The target is a Tox-MPTase4 domain-containing protein from Chryseobacterium, possibly just one domain of it.

Target sequence: MFLRYDATELTVQHEVWHIDDFKKLGFDEYHNTPNWKLEELVWERVWKQKNRWTQEEIIDSYKYYKTECGRQGADYKIVEELEKLIK

Starting nanobody, numbered sequentially along the chain: EVQLVESGGGQVETGGSLRLSCQASGSIHSIKFAAWFRQRPGKEREFVATIFLLLGVTTYGSSVKGRFTISRDNAKSTVYLQMNSLKPEDTAVYYCYAHGPYGPSWGQGTQVTVSS

In silico complex, binder last:
């Protein structure tokens, strides 16, 4: 099964932002962009709109972004207040 | 992590139709979008169609828009490419592609040959 069972408002917005980036960049540039960077672009929007989301949603999104950067050997943009909450 | 297996390729006459299938297995719940690419003889691999799996939003390359349709069956973990009004220039190896946290995954390809 392709879809996740626990879709939230943020999960839907996350895909919308990827679609927006795909449309803006075009298929060549989007497909040549590393996945960690595509996820960073979306994460930056999540954090910019942090008052819109629950703390749990923000933490899950941040962990997902960090994991993608780690998988690809890339640094991530640290948010100290979230790092304290994850510990 | 993700394995992709294409099927449905073959030989068809100009104006005919084929449906390609791409079955995914492994860590498939993390796939964000699937796509089809093709490599025509002597050409580089080119974009054909994309489907974003949560919302079902699709995009198409200009040479196939209106003739090809990408779709999915979520329960079967399968992505399809319906190819109608086929032309000789559609002759290519067609590759399934998945984009997810493990990076891109590619199928081994299926040959489509359109005869005049």
């Amino acid at each position: 099964m392709f879809l996740r069972y626990d879709a939230t408002e943020l999960t839907v917005q996350h895909e919308v932002w990827h679609i927006d980036d795909f449309k803006k960049l075009g298929f060549d540039e989007y497909h040549n962009t590393p996945n960690w960077k595509l996820e960073e672009l979306v994460w930056e929007r999540v954090w910019k709109q942090k008052n819109r989301w629950t703390q749990e949603e923000i933490i899950d999104s941040y962990k997902y972004y960090k994991t993608e950067c780690g998988r690809q050997g890339a640094d991530y943009k640290i948010v100290e207040e979230l790092e304290k909450l994850i510990k | 992590e993700v394995q992709l297996v294409e099927s449905g390729g073959g030989q068809v006459e100009t104006g005919g139709s084929l449906r390609l299938s791409c079955q995914a297995s492994g860590s498939i719940h993390s796939i964000k979008f699937a796509a089809w690419f093709r490599q025509r003889p002597g050409k580089e691999r080119e974009f054909v169609a994309t489907i974003f799996l949560l919302l079902g939003v699709t995009t198409y390359g200009s040479s196939v828009k209106g003739r090809f349709t990408i779709s999915r069956d979520n329960a079967k973990s399968t992505v399809y490419l319906q190819m109608n009004s086929l032309k000789p220039e559609d002759t290519a190896v067609y590759y399934c592609y998945a984009h997810g946290p493990y990076g891109p995954s590619w199928g081994q390809g299926t040959q489509v040959t359109v005869s005049s």

Every structure and outcome here is a computer prediction, and none has been measured in a laboratory.

## Variant 1

Q: The starting binder has no reliable pose, so its contacts are unknown. What does F52L + Y102L, replacing aromatics in CDR2 and CDR3, do?

A: Predicted binding is weaker. This variant cannot be placed reliably either, so contacts offer no explanation.

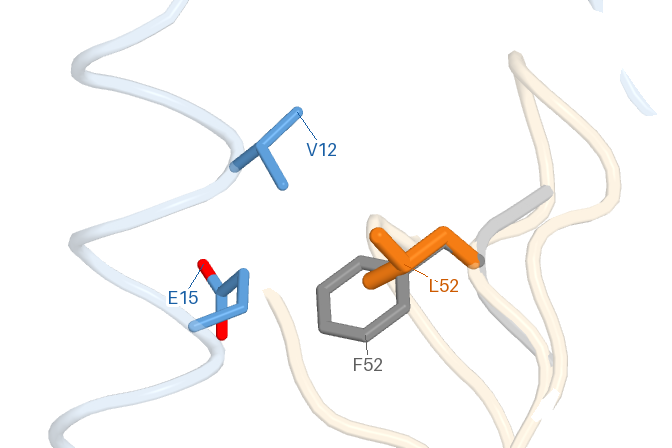
F52L near target V12 and E15, with the old binder overlaid on the new pose; old side chains are gray, new ones orange and target residues blue. Here and below, any dashes link polar atoms that lie close in one sampled model; the text goes by what most predictions agree on, which may be fewer bonds.

## Variant 2

Q: What about F33L + L55F, which shrinks a CDR1 side chain and enlarges one in CDR2?

A: The pair is predicted to be harmful. With the pose still uncertain, the cause is unclear.

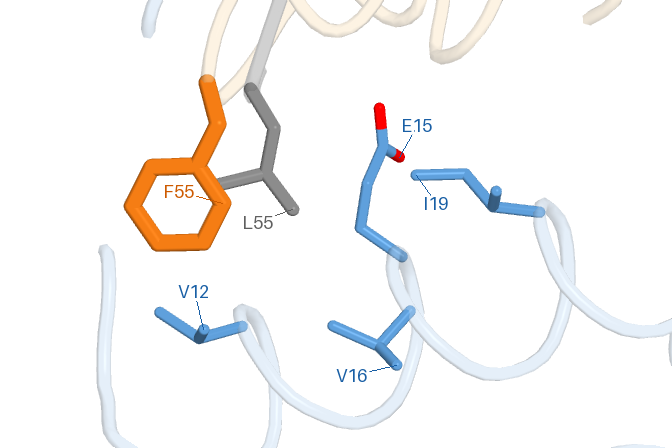
L55F with target V12, E15, V16 and I19.

## Variant 3

Q: How does L55Y + Y102Q fare, adding a tyrosine to CDR2 and removing one from CDR3?

A: It is a predicted loss, again without a dependable pose to interpret.

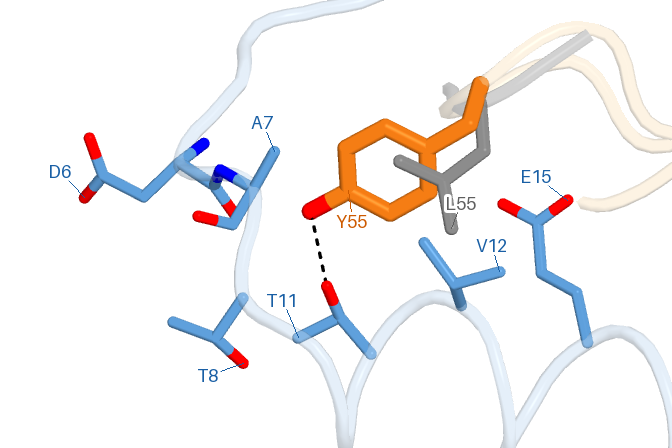
L55Y near target T11, V12 and E15, with the old binder overlaid on the new pose.

## Variant 4

Q: S30W + L55Q makes CDR1 bulkier and CDR2 more polar. What follows?

A: Predicted binding weakens, and the binder's placement remains unresolved.

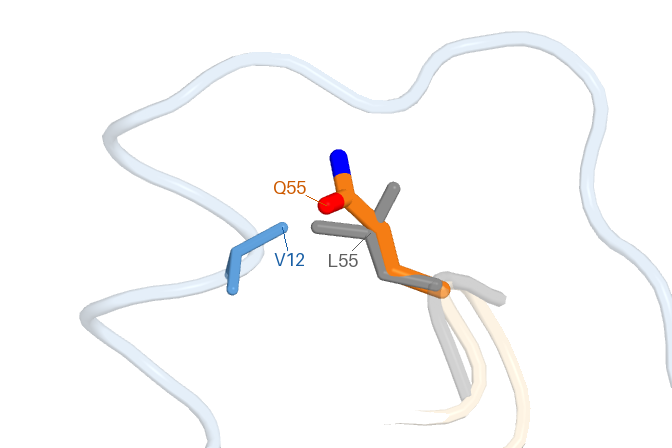
L55Q near target V12, with the old binder overlaid on the new pose.

## Variant 5

Q: What happens when T50W + F52N moves an aromatic group within CDR2?

A: The result is a predicted loss, with no trustworthy contacts to account for it.

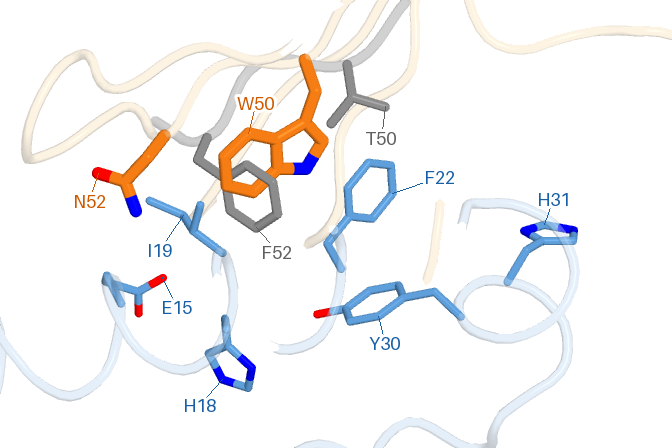
T50W + F52N with target E15, H18, I19, F22, Y30 and H31.

## Variant 6

Q: H99 in CDR3 also has no known partners. What does H99R do?

A: It brings a predicted gain and becomes the incumbent, the best design so far. A credible pose emerges, with R99 hydrogen-bonding to target N35 and the backbone of target H31 and T33. Arginine's reach and several donor groups probably let it anchor the loop there.

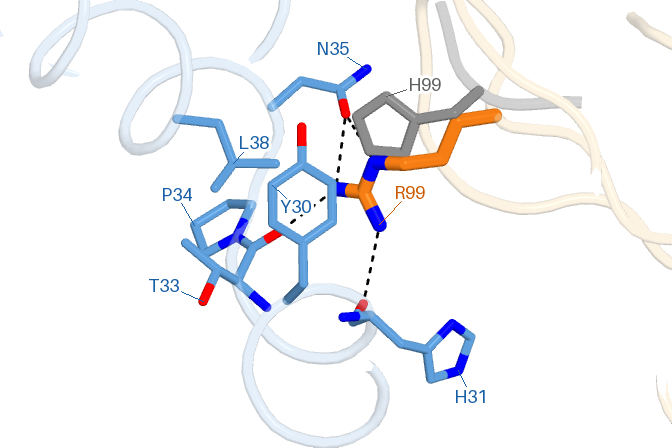
H99R with target Y30, H31, T33 and N35.

## Variant 7

Q: In the incumbent, CDR2's L55 rests against target V12 and E15, and its backbone hydrogen-bonds to E15. How does L55T fare?

A: The predicted loss is large, and the pose becomes uncertain. Threonine is probably too short and polar to replace leucine on this helix.

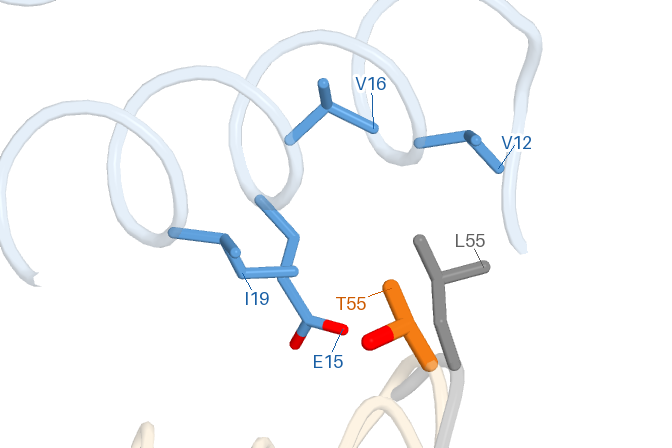
L55T overlaid on the earlier pose, with target V12, E15, V16 and I19.

## Variant 8

Q: CDR2's L53 touches target F2, while L55 meets target V12 and E15. What comes of L53I + L55K?

A: Predicted binding is much weaker, with no reliable pose. Lysine's charge may suit V12 poorly despite the nearby glutamate, but this variant cannot separate the two changes.

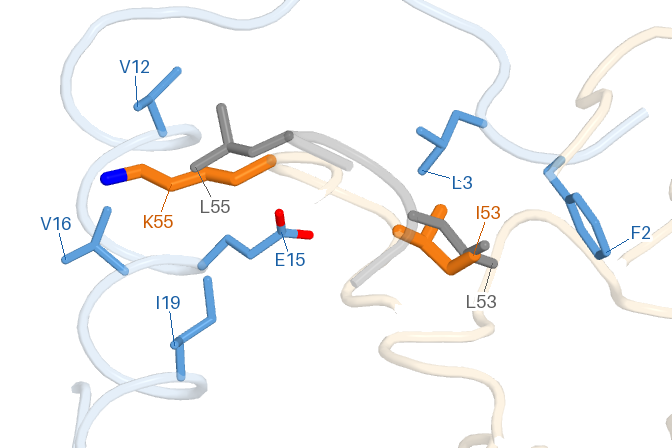
L53I + L55K overlaid on the earlier pose, with target F2, L3, V12 and E15.

## Variant 9

Q: CDR2's L54 contacts target L3, T11, V12 and E15, with a backbone hydrogen bond to E15. What does L54P do?

A: It is predicted to be very harmful, and the binder loses its defined placement. Proline lacks a backbone NH and leucine's reach, so it probably sacrifices both bonding and packing.

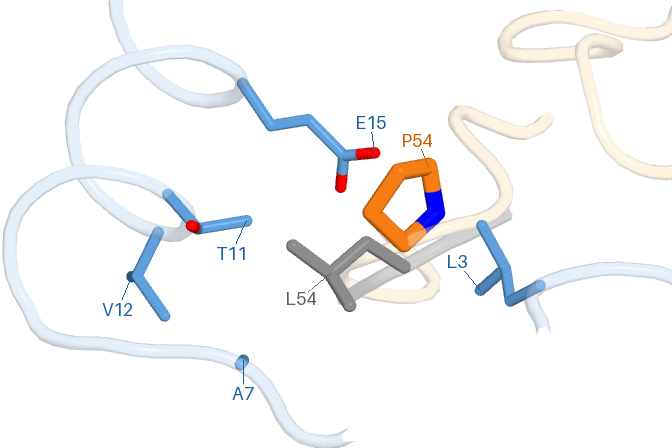
L54P overlaid on the earlier pose, with target L3, T11, V12 and E15.

## Variant 10

Q: L55V keeps a nonpolar side chain facing target V12 and E15. How does it compare?

A: It is a predicted loss, though milder than with threonine. V55 keeps its contact and backbone bond with target E15 but no longer reaches V12. Both length and hydrophobicity seem to matter.

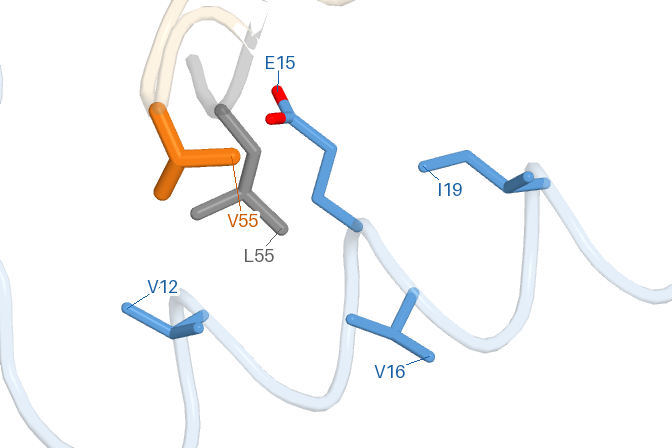
L55V with target V12, E15, V16 and I19.

## Variant 11

Q: What does L53I do alone, reshaping the side chain that touches target F2?

A: It is predicted to be harmless but no improvement, so the incumbent stays. I53 touches target F2 and L3, while binder K32 loses contact with target Y64. This tolerance points to L55K as the likely problem in variant 8.

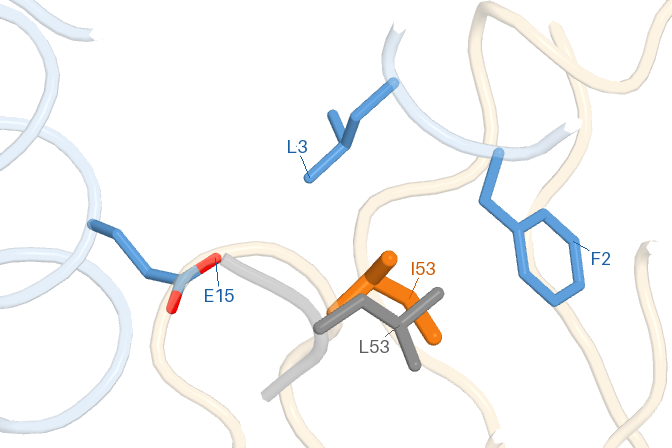
L53I with target F2, L3 and E15.

## Variant 12

Q: L53 sits against target F2, and R99 bonds to target H31, T33 and N35. What is the effect of L53R + R99Q?

A: Predicted binding is weaker, and the pose is no longer dependable. A charge beside F2 or a shorter hydrogen-bonding side chain at 99 could each be responsible.

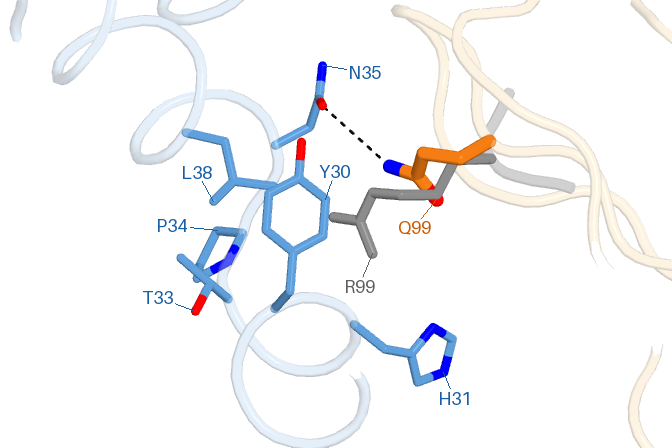
R99Q with target Y30, H31, T33 and N35.

## Variant 13

Q: In CDR1, H29 hydrogen-bonds to the backbone of target M1 and touches target R4, while F33 lies against target Y30. What about H29S + F33M?

A: The pair is predicted to be helpful and joins R99 in the incumbent. S29 only grazes target M1 and L3, and M33 just brushes target F22. These lighter contacts do not explain the gain, and neither change can be credited alone.

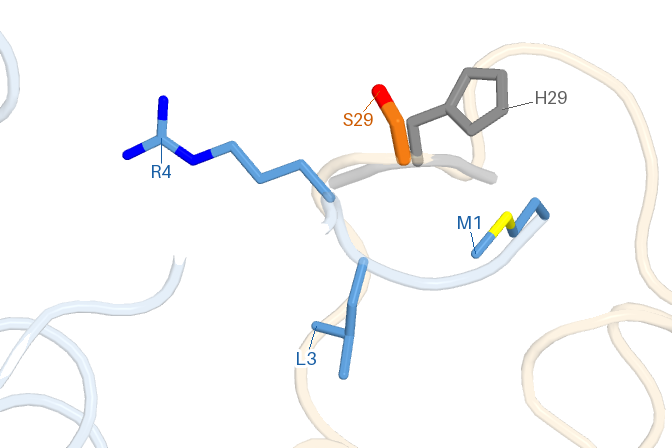
H29S with target M1, L3 and R4.

## Variant 14

Q: L53 now touches target F2 and L3. L54 meets target L3, V12 and E15 and keeps its backbone bond to E15. How does L53I + L54G fare?

A: A large predicted loss follows, leaving no clear pose. Since L53I was tolerated earlier, L54G is the likelier cause: glycine removes the packing side chain and may loosen the loop.

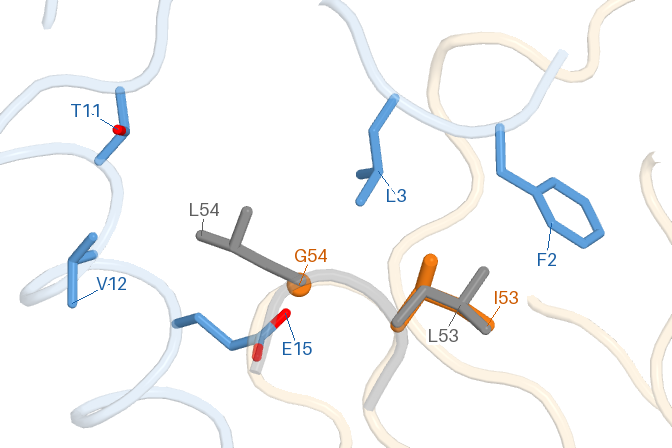
L53I + L54G overlaid on the earlier pose, with target F2, L3, V12 and E15.

## Variant 15

Q: CDR2's F52 nestles among target E15, H18, I19 and F22. What does F52R do?

A: Predicted binding is far weaker, and the placement becomes uncertain. Although arginine could pair with E15, this largely hydrophobic patch seems to favor an uncharged ring.

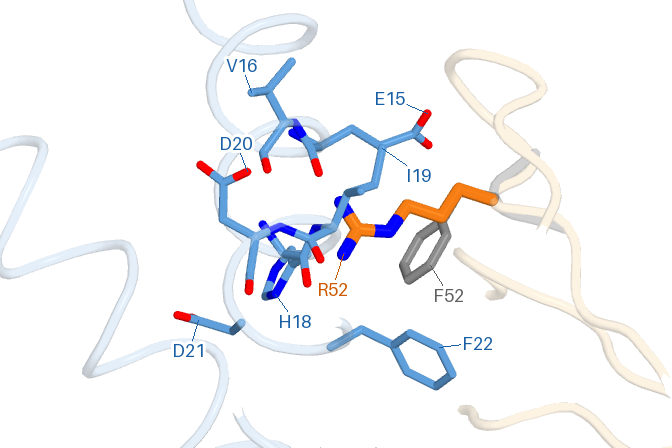
F52R overlaid on the earlier pose, with target E15, H18, I19 and F22.

## Variant 16

Q: CDR1's I28 contacts target M1 and F2, and CDR2's V57 contacts target I19. What comes of I28T + V57W?

A: This is a predicted gain, and both changes enter the incumbent. T28 keeps touching target F2 and hydrogen-bonds to the M1 backbone, while W57 spreads across target I19, F22 and K23. Binder S29 and Y102 also gain backbone hydrogen bonds to target M1 and Q72, respectively. Extra bonding and broader packing may both contribute.

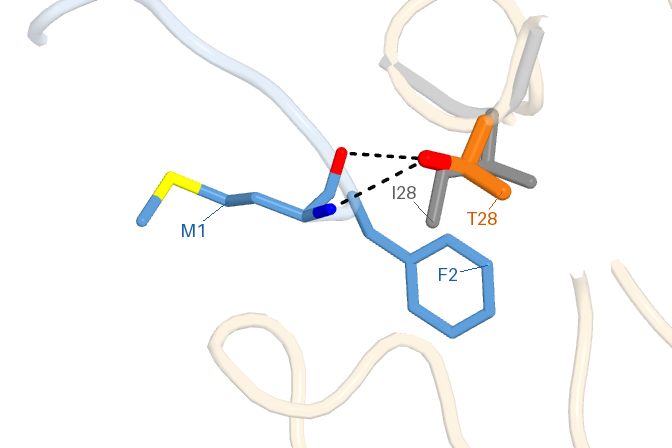
I28T with target M1 and F2.

## Variant 17

Q: In CDR3, P101 touches target R71 and bonds through its backbone to target N35, while P104 rests on target H31. What does P101R + P104Y do?

A: Predicted binding is about the same, so the incumbent stands. Y104 still touches target H31. R101 forms a salt bridge with target E68 but sits near the like charge of target R71. Binder K32 pairs with target E39 while leaving Y64, and Y102 loses its bond to target Q72. The gains and costs may cancel.

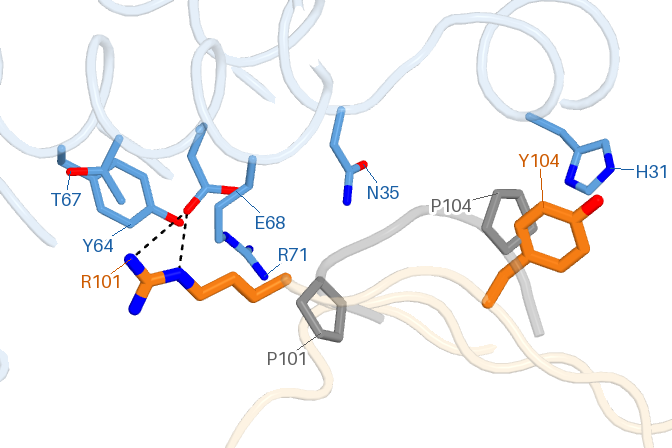
P101R + P104Y with target H31, N35, Y64, E68 and R71.

## Variant 18

Q: W57 covers target I19, F22 and K23, and P104 touches target H31. How does W57F + P104S compare?

A: The pair is predicted to be very harmful. F57 misses target F22, S104 has no stable partner, and binder contacts with target Y64, R71 and Q72 are lost. Reduced packing at either changed position could be the cause.

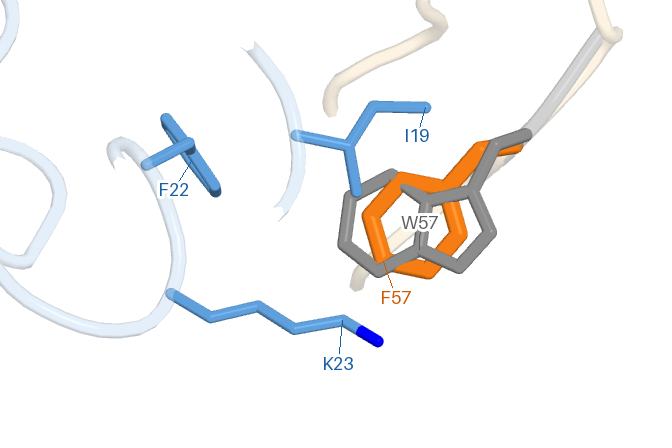
W57F with target I19, F22 and K23.

## Variant 19

Q: In CDR2, T50 lies against target F22, and G56 makes only glancing contact with target E15. What follows from T50E + G56H?

A: Predicted binding is much weaker. E50 still meets target F22, H56 finds no lasting contact, and binder L55 shifts from target V12 toward V16 and I19. A charge against the ring may be costly, or losing glycine may distort the turn.

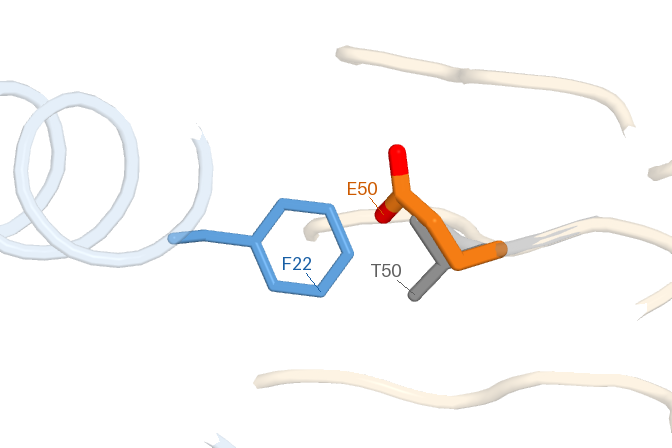
T50E with target F22.

## What the predictions favor

The best design is variant 16, carrying I28T + H29S + F33M + V57W + H99R. It has a well-defined modelled interface and a large predicted gain over the start.

Final sequence: EVQLVESGGGQVETGGSLRLSCQASGSTSSIKMAAWFRQRPGKEREFVATIFLLLGWTTYGSSVKGRFTISRDNAKSTVYLQMNSLKPEDTAVYYCYARGPYGPSWGQGTQVTVSS

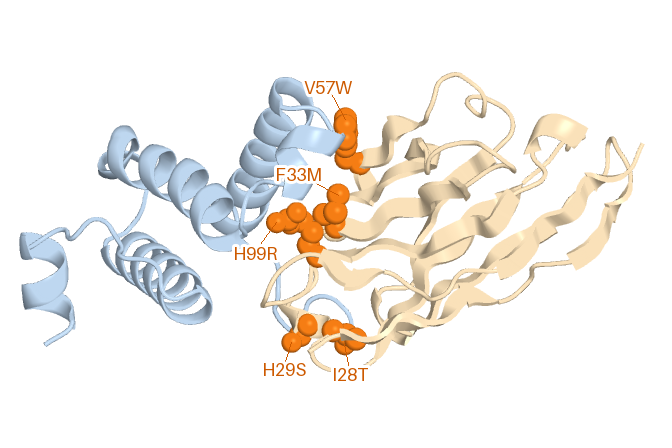
The whole final complex, with the target pale blue, the binder pale orange and side chains that differ from the start as orange spheres.

Along the target surface from V12 to K23, the predictions favor hydrophobic CDR2 side chains: phenylalanine at 52 and leucines at 54 and 55, whose backbones bond to target E15. Binder position 53 accepts leucine or isoleucine. Tryptophan at 57 appears to suit target I19, F22 and K23, although it was never tested alone.

Around target Y30, H31, T33 and N35, they favor the long hydrogen-bond donor R99, the only single change with a predicted gain. At the target's N-terminus, the small polar binder residues T28 and S29 bond to the M1 backbone, while CDR1 and framework residues surround target F2.

The predictions argue against placing charge on the hydrophobic patch, shortening binder L54 or L55, or putting proline at 54. New salt bridges from binder positions 32 and 101 come with no net predicted benefit in the one variant that forms them.